# Substitutions in a nanobody directed at a PemK/MazF family toxin

The starting design is a 118-residue nanobody (VHH) that sets all three CDR loops against its target, a type II toxin-antitoxin system PemK/MazF family toxin from Silvanigrellales.

Target sequence: MKQWEIWKMNLDMDMESQTEIQMSEENFDFNYCIIITGQSFLDAFHAPTILPISTNFRESYSVVSIEESKSVGLFCESFIICDQILTVQKDVFIKKIGIVPEHLRSKIQNKIFNYLNE

Starting design: EVQLVESGGGVVQPGGSLRLSCAASGFTFSYSAMAWYRQAAGIERELIASIAGNGRANYVDSVKGRFTISRDNSENTMYLQMNSLRAEDTGLYYCARILSPFFSYVYWGQGTLVTVSS

Co-folded model of the target and the binder:
């Protein structure tokens, strides 16, 4: 697992059943994420901190748009949700999808910084 | 239950115009990325236009400048204004809800037929 990787995850997964999540409004934004934890902390086995990535747009969210791109594997324009900062257990991660383009990384970091900084 | 109901299809002459509508229910329409697909006889469905929850539209080259996708979140309705219609625009037009940024997971409507002929 590396910083800036894009992963499919399941926050509602029952560890015993491994069932596909029912499409509900509460879970729709949290099926995919990006890893924002610094690499030295990941290498030291810290629980990963993530931002969700979703096709849903909610006006209240602080987002970075990411356009459709074969190189990222994106089917359509999507939104990295920079104000939904989550630290999760490693076992919720299902599958690596790709990596965040370098040109977006500073934009994401600035959105996080501005959200946390008054 | 998610429902997508297309309307506005019909027979028009080349150079004519049609406006398609998609009435949506069973989900939070204002958050959702939506799309129009079309299917000509013997061909797989193809994405022709998409609209994100923030209103940003994208088009394939073959319809760019002739078709306009739009949405009315207060009426839970998506539209496709089709101008300067050509014979190759003939096909079944599907409304779709985009369910995933990374897979072609979509929820399909029933389709509405558009025929462009002399």

In the binder's CDR3, Pro101 lies against target Tyr32 and Thr55, and Phe102 occupies a hydrophobic patch that includes target Ile6, Ile53, Leu74 and Ile97. Tyr31 of CDR1 rests along target residues 56 to 58, while Arg56 of CDR2 forms salt bridges with target Glu67 and Glu77. Numbering is sequential along each chain, and all substitutions are in the binder. Every structure and binding outcome here is computed, not measured.

## 1. Leucine in place of Ile98

Predicted affinity with leucine in place of Ile98 turns out lower. The CDR3 isoleucine contacts target Phe75 and Cys76, whereas the mutant cannot be placed reliably. Because the side chains are isomers, shape probably matters here beyond hydrophobicity.

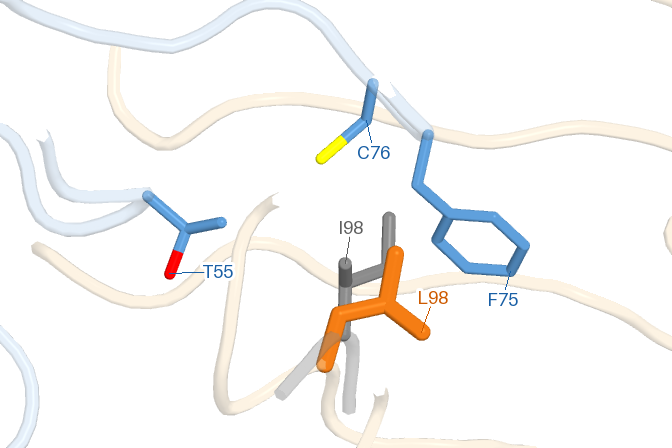
Leucine (orange) in place of Ile98 (gray), with target Thr55, Phe75 and Cys76 in blue. Only one of the repeated predictions is pictured each time, with dashes for its possible hydrogen bonds; some don't hold up in repeat predictions, and the text doesn't count them.

## 2. Alanine in place of Ser32

With alanine in place of Ser32, modelled binding is essentially unchanged. Either CDR1 residue only grazes target Asn56, suggesting that the hydroxyl contributes little. The starting design remains the running best.

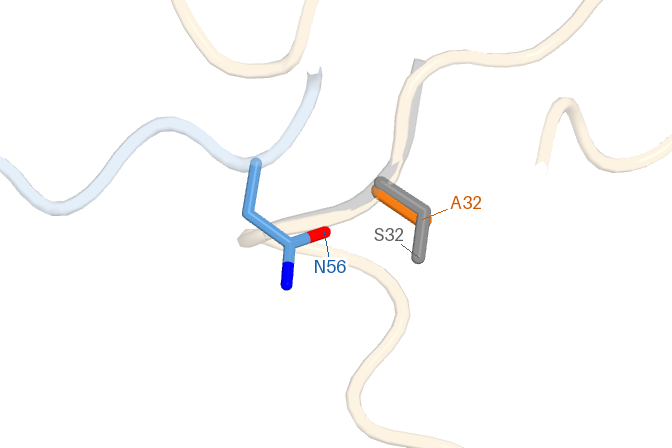
Alanine in place of Ser32, beside target Asn56.

## 3. Arginine in place of Ser32

The mutant with arginine in place of Ser32 has a far looser predicted grip. The serine's glancing contact with target Asn56 gives way to an uncertain binding arrangement. Since alanine is tolerated, a long, charged side chain may simply not fit.

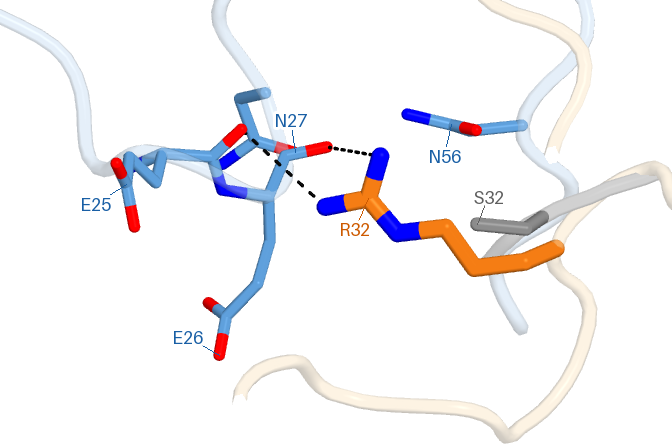
Arginine in place of Ser32, with target Glu25, Glu26, Asn27 and Asn56.

## 4. Phenylalanine in place of Leu99

As far as predicted binding goes, phenylalanine in place of Leu99 is strongly detrimental. The CDR3 leucine makes hydrophobic contact with target Met23 and Phe28. No dependable structure emerges for the mutant, leaving the cause unresolved.

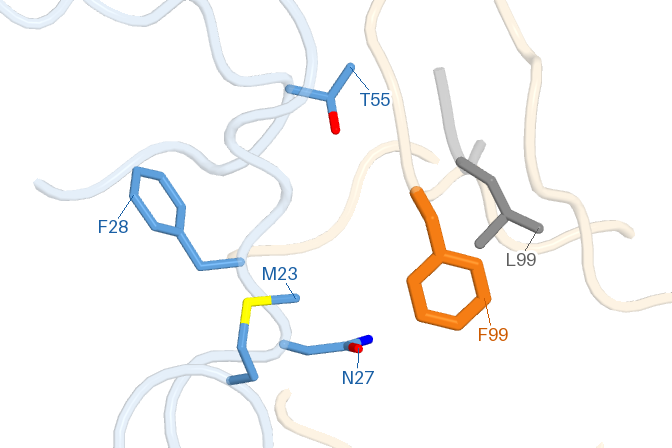
Phenylalanine in place of Leu99, with target Met23, Asn27, Phe28 and Thr55.

## 5. Valine in place of Pro101

Computed affinity with valine in place of Pro101 is far lower. The proline rests against target Tyr32 and Thr55, and its backbone hydrogen-bonds to that of target Phe75. The mutant's placement is uncertain, but the proline ring plausibly helps hold CDR3 in shape.

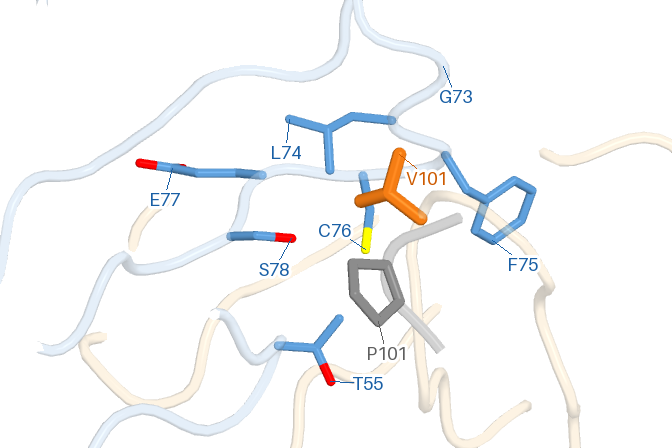
Valine in place of Pro101, overlaid on the earlier design's pose, with target Thr55 and Gly73 through Ser78.

## 6. Asparagine in place of Tyr31

With asparagine in place of Tyr31, predicted binding deteriorates relative to the running best. The tyrosine lies against target Asn56 and Arg58 and shares a backbone hydrogen bond with target Phe57. Losing its broad aromatic surface may be the cost, although the mutant yields no trustworthy contacts.

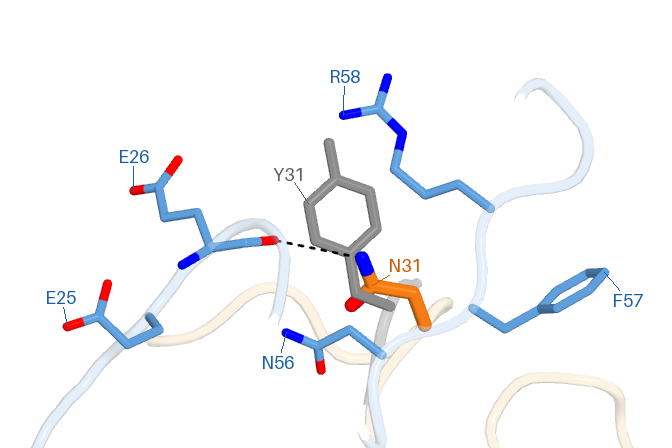
Asparagine in place of Tyr31, with target Glu25, Glu26, Asn56, Phe57 and Arg58.

## 7. Isoleucine in place of Leu99

Isoleucine in place of Leu99 leaves the expected grip about as tight as before. Contact with target Phe28 persists while that with target Met23 disappears, so the latter seems dispensable. Leucine is retained.

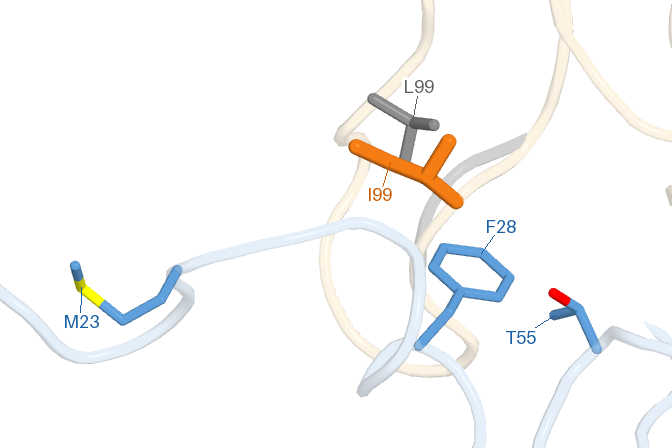
Isoleucine in place of Leu99, with target Met23, Phe28 and Thr55.

## 8. Serine in place of Ala52

For modelled binding, serine in place of Ala52 is beneficial. The CDR2 alanine scarcely reaches target Glu77 and Phe79, whereas serine meets Glu77 and hydrogen-bonds to it, a likely source of the gain.

Elsewhere, binder Arg56 shifts a salt bridge from target Glu77 to Glu68, and binder Ser50 reaches target Cys76. Binder Ile98 leaves target Phe75 and Cys76 and gains a backbone hydrogen bond to target Thr55. This mutant becomes the running best.

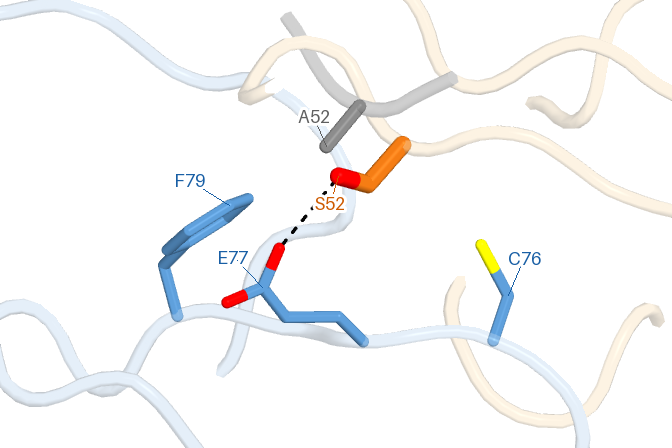
Serine in place of Ala52, with target Cys76, Glu77 and Phe79.

## 9. Threonine in place of Asn54

Predicted affinity with threonine in place of Asn54 turns out higher. In the running best, the CDR2 asparagine touches only target Phe57. Threonine keeps that contact, adds target Phe79 and hydrogen-bonds to target Glu77. Its methyl and hydroxyl groups appear to suit this mixed aromatic and acidic surface, and it is carried forward with Ser52.

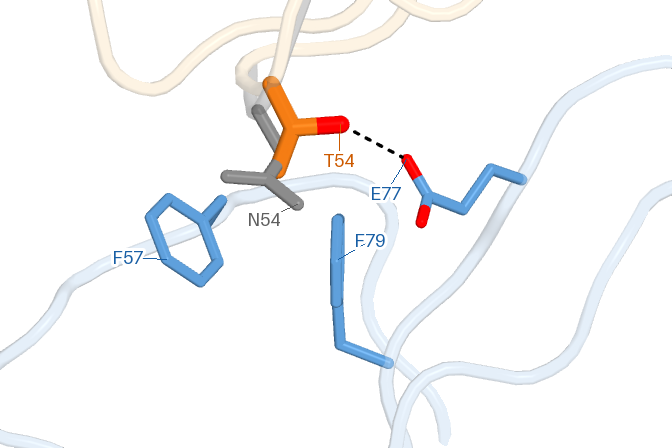
Threonine in place of Asn54, with target Phe57, Glu77 and Phe79.

## 10. Alanine in place of Ser32 and aspartate in place of Ser104

With alanine in place of Ser32 and aspartate in place of Ser104, computed binding improves. Binder residue 32 still only brushes target Asn56. In CDR3, Ser104 by now contacts and hydrogen-bonds to target Tyr32, and aspartate preserves these interactions while adding a salt bridge to target Lys8. Since the alanine alone is neutral in the starting design, the charge pair probably explains the gain. Both substitutions enter the running best.

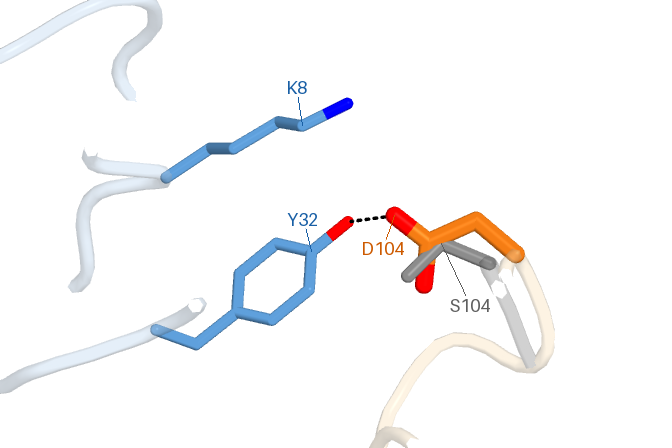
Aspartate in place of Ser104, with target Lys8 and Tyr32.

## 11. Arginine in place of Ala33 and asparagine in place of Tyr105

The mutant with arginine in place of Ala33 and asparagine in place of Tyr105 has a much looser predicted grip. Ala33 of CDR1 lightly touches target Thr55 and Cys76, and Tyr105 of CDR3 leans on target Phe28. The mutant has no reliable placement, and crowding by arginine, loss of aromatic contact or both could be responsible.

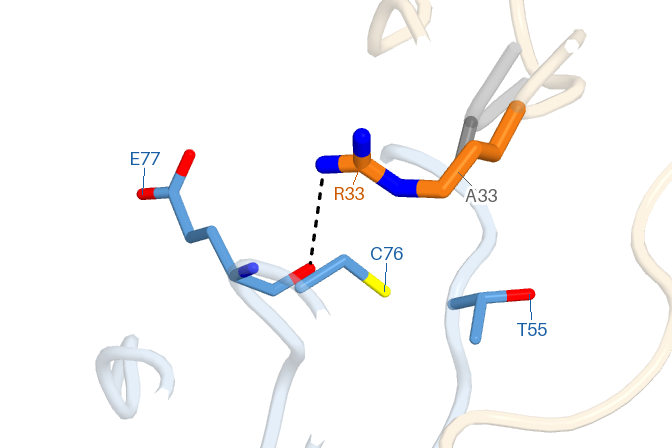
Arginine in place of Ala33, with target Thr55, Cys76 and Glu77.

## 12. Asparagine in place of Phe27 and isoleucine in place of Asp104

Together, asparagine in place of Phe27 and isoleucine in place of Asp104 are highly detrimental to predicted binding. The CDR1 position loses its marginal contact with target Glu25. Isoleucine stays against target Tyr32 but can neither hydrogen-bond to it nor pair with target Lys8. A new hydrogen bond from binder Ser50 to the backbone of target Phe75 does not compensate. The lost polar contacts may matter, but Phe27 could also support CDR1, and the effects cannot be separated.

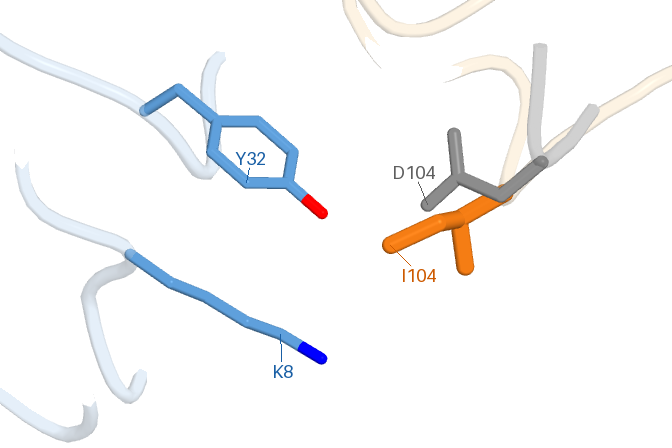
Isoleucine in place of Asp104, with target Lys8 and Tyr32.

## 13. Aspartate in place of Thr54

Modelled affinity with aspartate in place of Thr54 is far lower. Aspartate still touches target Phe57 but loses target Phe79 and the hydrogen bond to target Glu77, whose nearby negative charge probably repels it. Binder Tyr31 and Ser52 also lose packing against target Phe57 and Glu77, respectively, and binder Ile98 loses its bond to target Thr55.

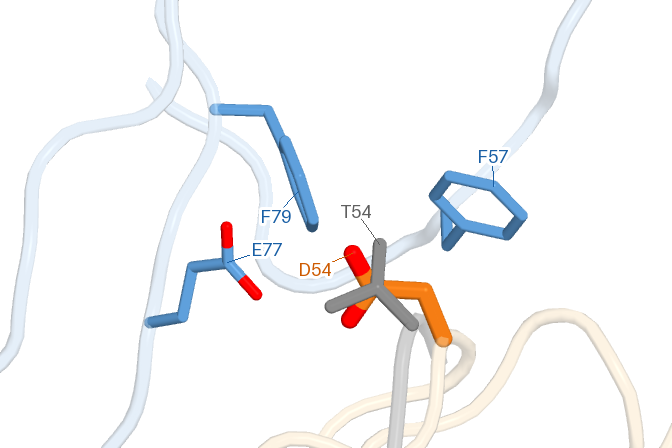
Aspartate in place of Thr54, with target Phe57, Glu77 and Phe79.

## 14. Tyrosine in place of Leu99

With tyrosine in place of Leu99, predicted binding stays about level with the running best, which keeps leucine. Tyrosine maintains contact with target Phe28 and adds a backbone hydrogen bond to target Thr55. An aromatic ring can therefore be tolerated here, and the contacts do not explain why phenylalanine fares so differently in the starting design.

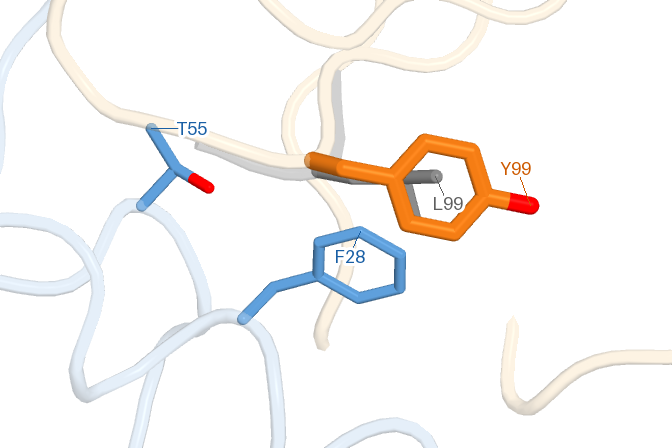
Tyrosine in place of Leu99, with target Phe28 and Thr55.

## 15. Asparagine in place of Ile98

Asparagine in place of Ile98 makes the computed grip far looser. It retains the backbone hydrogen bond to target Thr55 and touches target Phe75, while binder Pro101 reaches target Ser78. However, binder Ser50 parts from target Cys76, and binder Arg56 loses its packing and salt bridge with target Glu68. Taken with the leucine mutant, this suggests that the β-branched isoleucine helps position the loops.

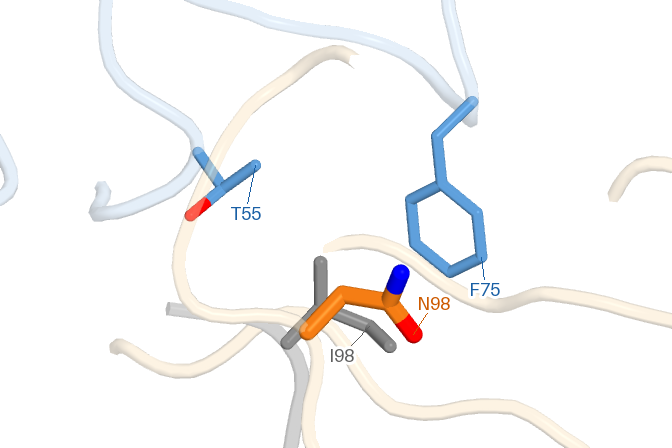
Asparagine in place of Ile98, with target Thr55 and Phe75.

## 16. Tyrosine in place of Pro101

As far as expected binding goes, tyrosine in place of Pro101 is strongly detrimental. Both residues contact target Tyr32 and Ile53, but tyrosine exchanges target Ser54 and Thr55 for Leu74, Ser78 and Ile97. Binder Ser50, Asn58 and Val60 all lose contact with target Phe75. The larger, less constrained residue may change how the nanobody sits.

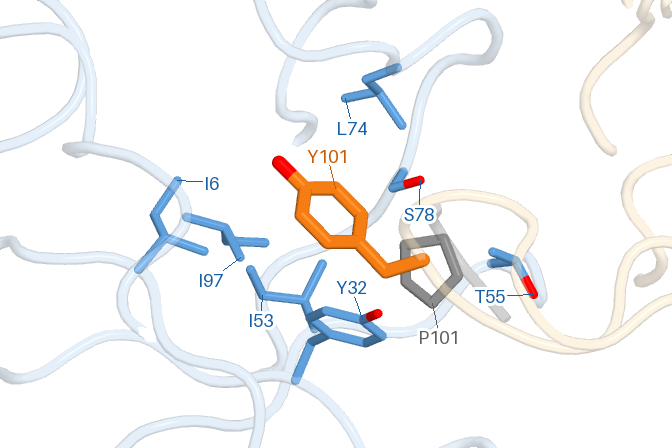
Tyrosine in place of Pro101, with target Ile6, Tyr32, Ile53, Thr55, Leu74, Ser78 and Ile97.

## 17. Serine in place of Gly53 and alanine in place of Arg56

Predicted affinity with serine in place of Gly53 and alanine in place of Arg56 turns out far lower. Glycine skims target Phe57, and serine adds only faint contacts with target Thr55 and Phe79. Alanine gives up the arginine's salt bridges to target Glu67 and Glu68 and hardly reaches target Glu77. Binder Leu99 and Tyr105 also leave target Phe28. Lost charge pairing is a plausible cause, but replacing glycine could also distort CDR2.

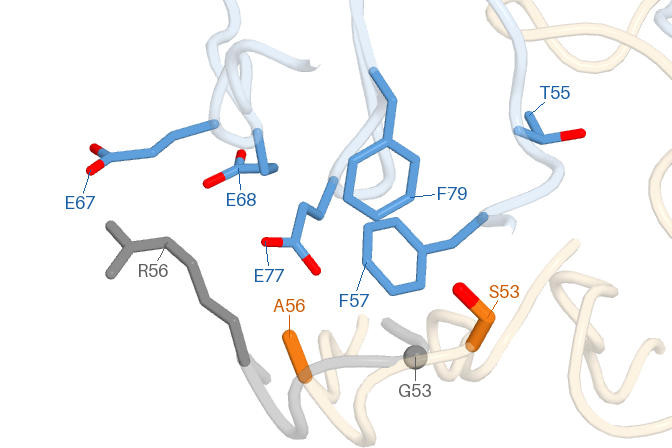
Alanine in place of Arg56 and serine in place of Gly53, with target Thr55, Phe57, Glu67, Glu68, Edu77 and Phe79.

## Overall best design

Mutant 10 is the overall best, carrying Ala32, Ser52, Thr54 and Asp104. It is predicted to bind far better than the starting design, and its interface is modelled with confidence.

Final sequence: EVQLVESGGGVVQPGGSLRLSCAASGFTFSYAAMAWYRQAAGIERELIASISGTGRANYVDSVKGRFTISRDNSENTMYLQMNSLRAEDTGLYYCARILSPFFDYVYWGQGTLVTVSS

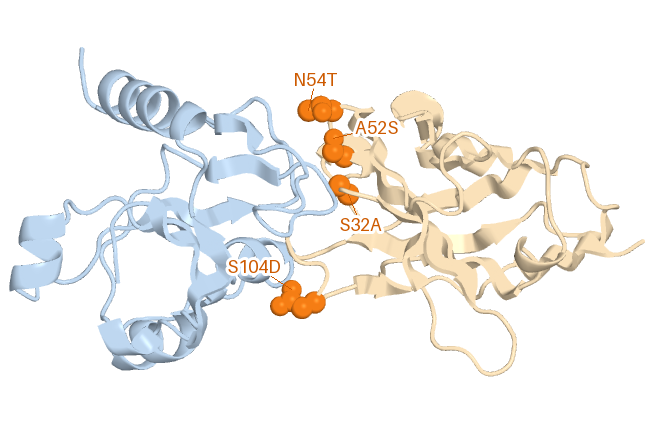
The final complex, with the target pale blue, the binder pale orange and side chains that differ from the start as orange spheres.

## What the target wants from a binder

In CDR2, the predictions favor small hydroxyl side chains facing target Glu77: serine at binder position 52 and threonine at 54, the latter also meeting target Phe57 and Phe79. Binder Arg56 complements target Glu67 and Glu68, although its contribution is not isolated. In CDR1, they favor tyrosine at 31 and a small residue at 32.

In CDR3, they favor isoleucine at 98, proline at 101 and aspartate at 104, opposite target Lys8 and Tyr32. Binder position 99 accepts leucine, isoleucine or tyrosine against target Phe28. Binder Phe102 covers the hydrophobic patch and Phe103 meets target Phe75 and Cys76, though neither is varied.

The predictions disfavor negative charge at binder position 54, arginine at 32, asparagine at 31, leucine or asparagine at 98, valine or tyrosine at 101 and, at least in the starting design, phenylalanine at 99.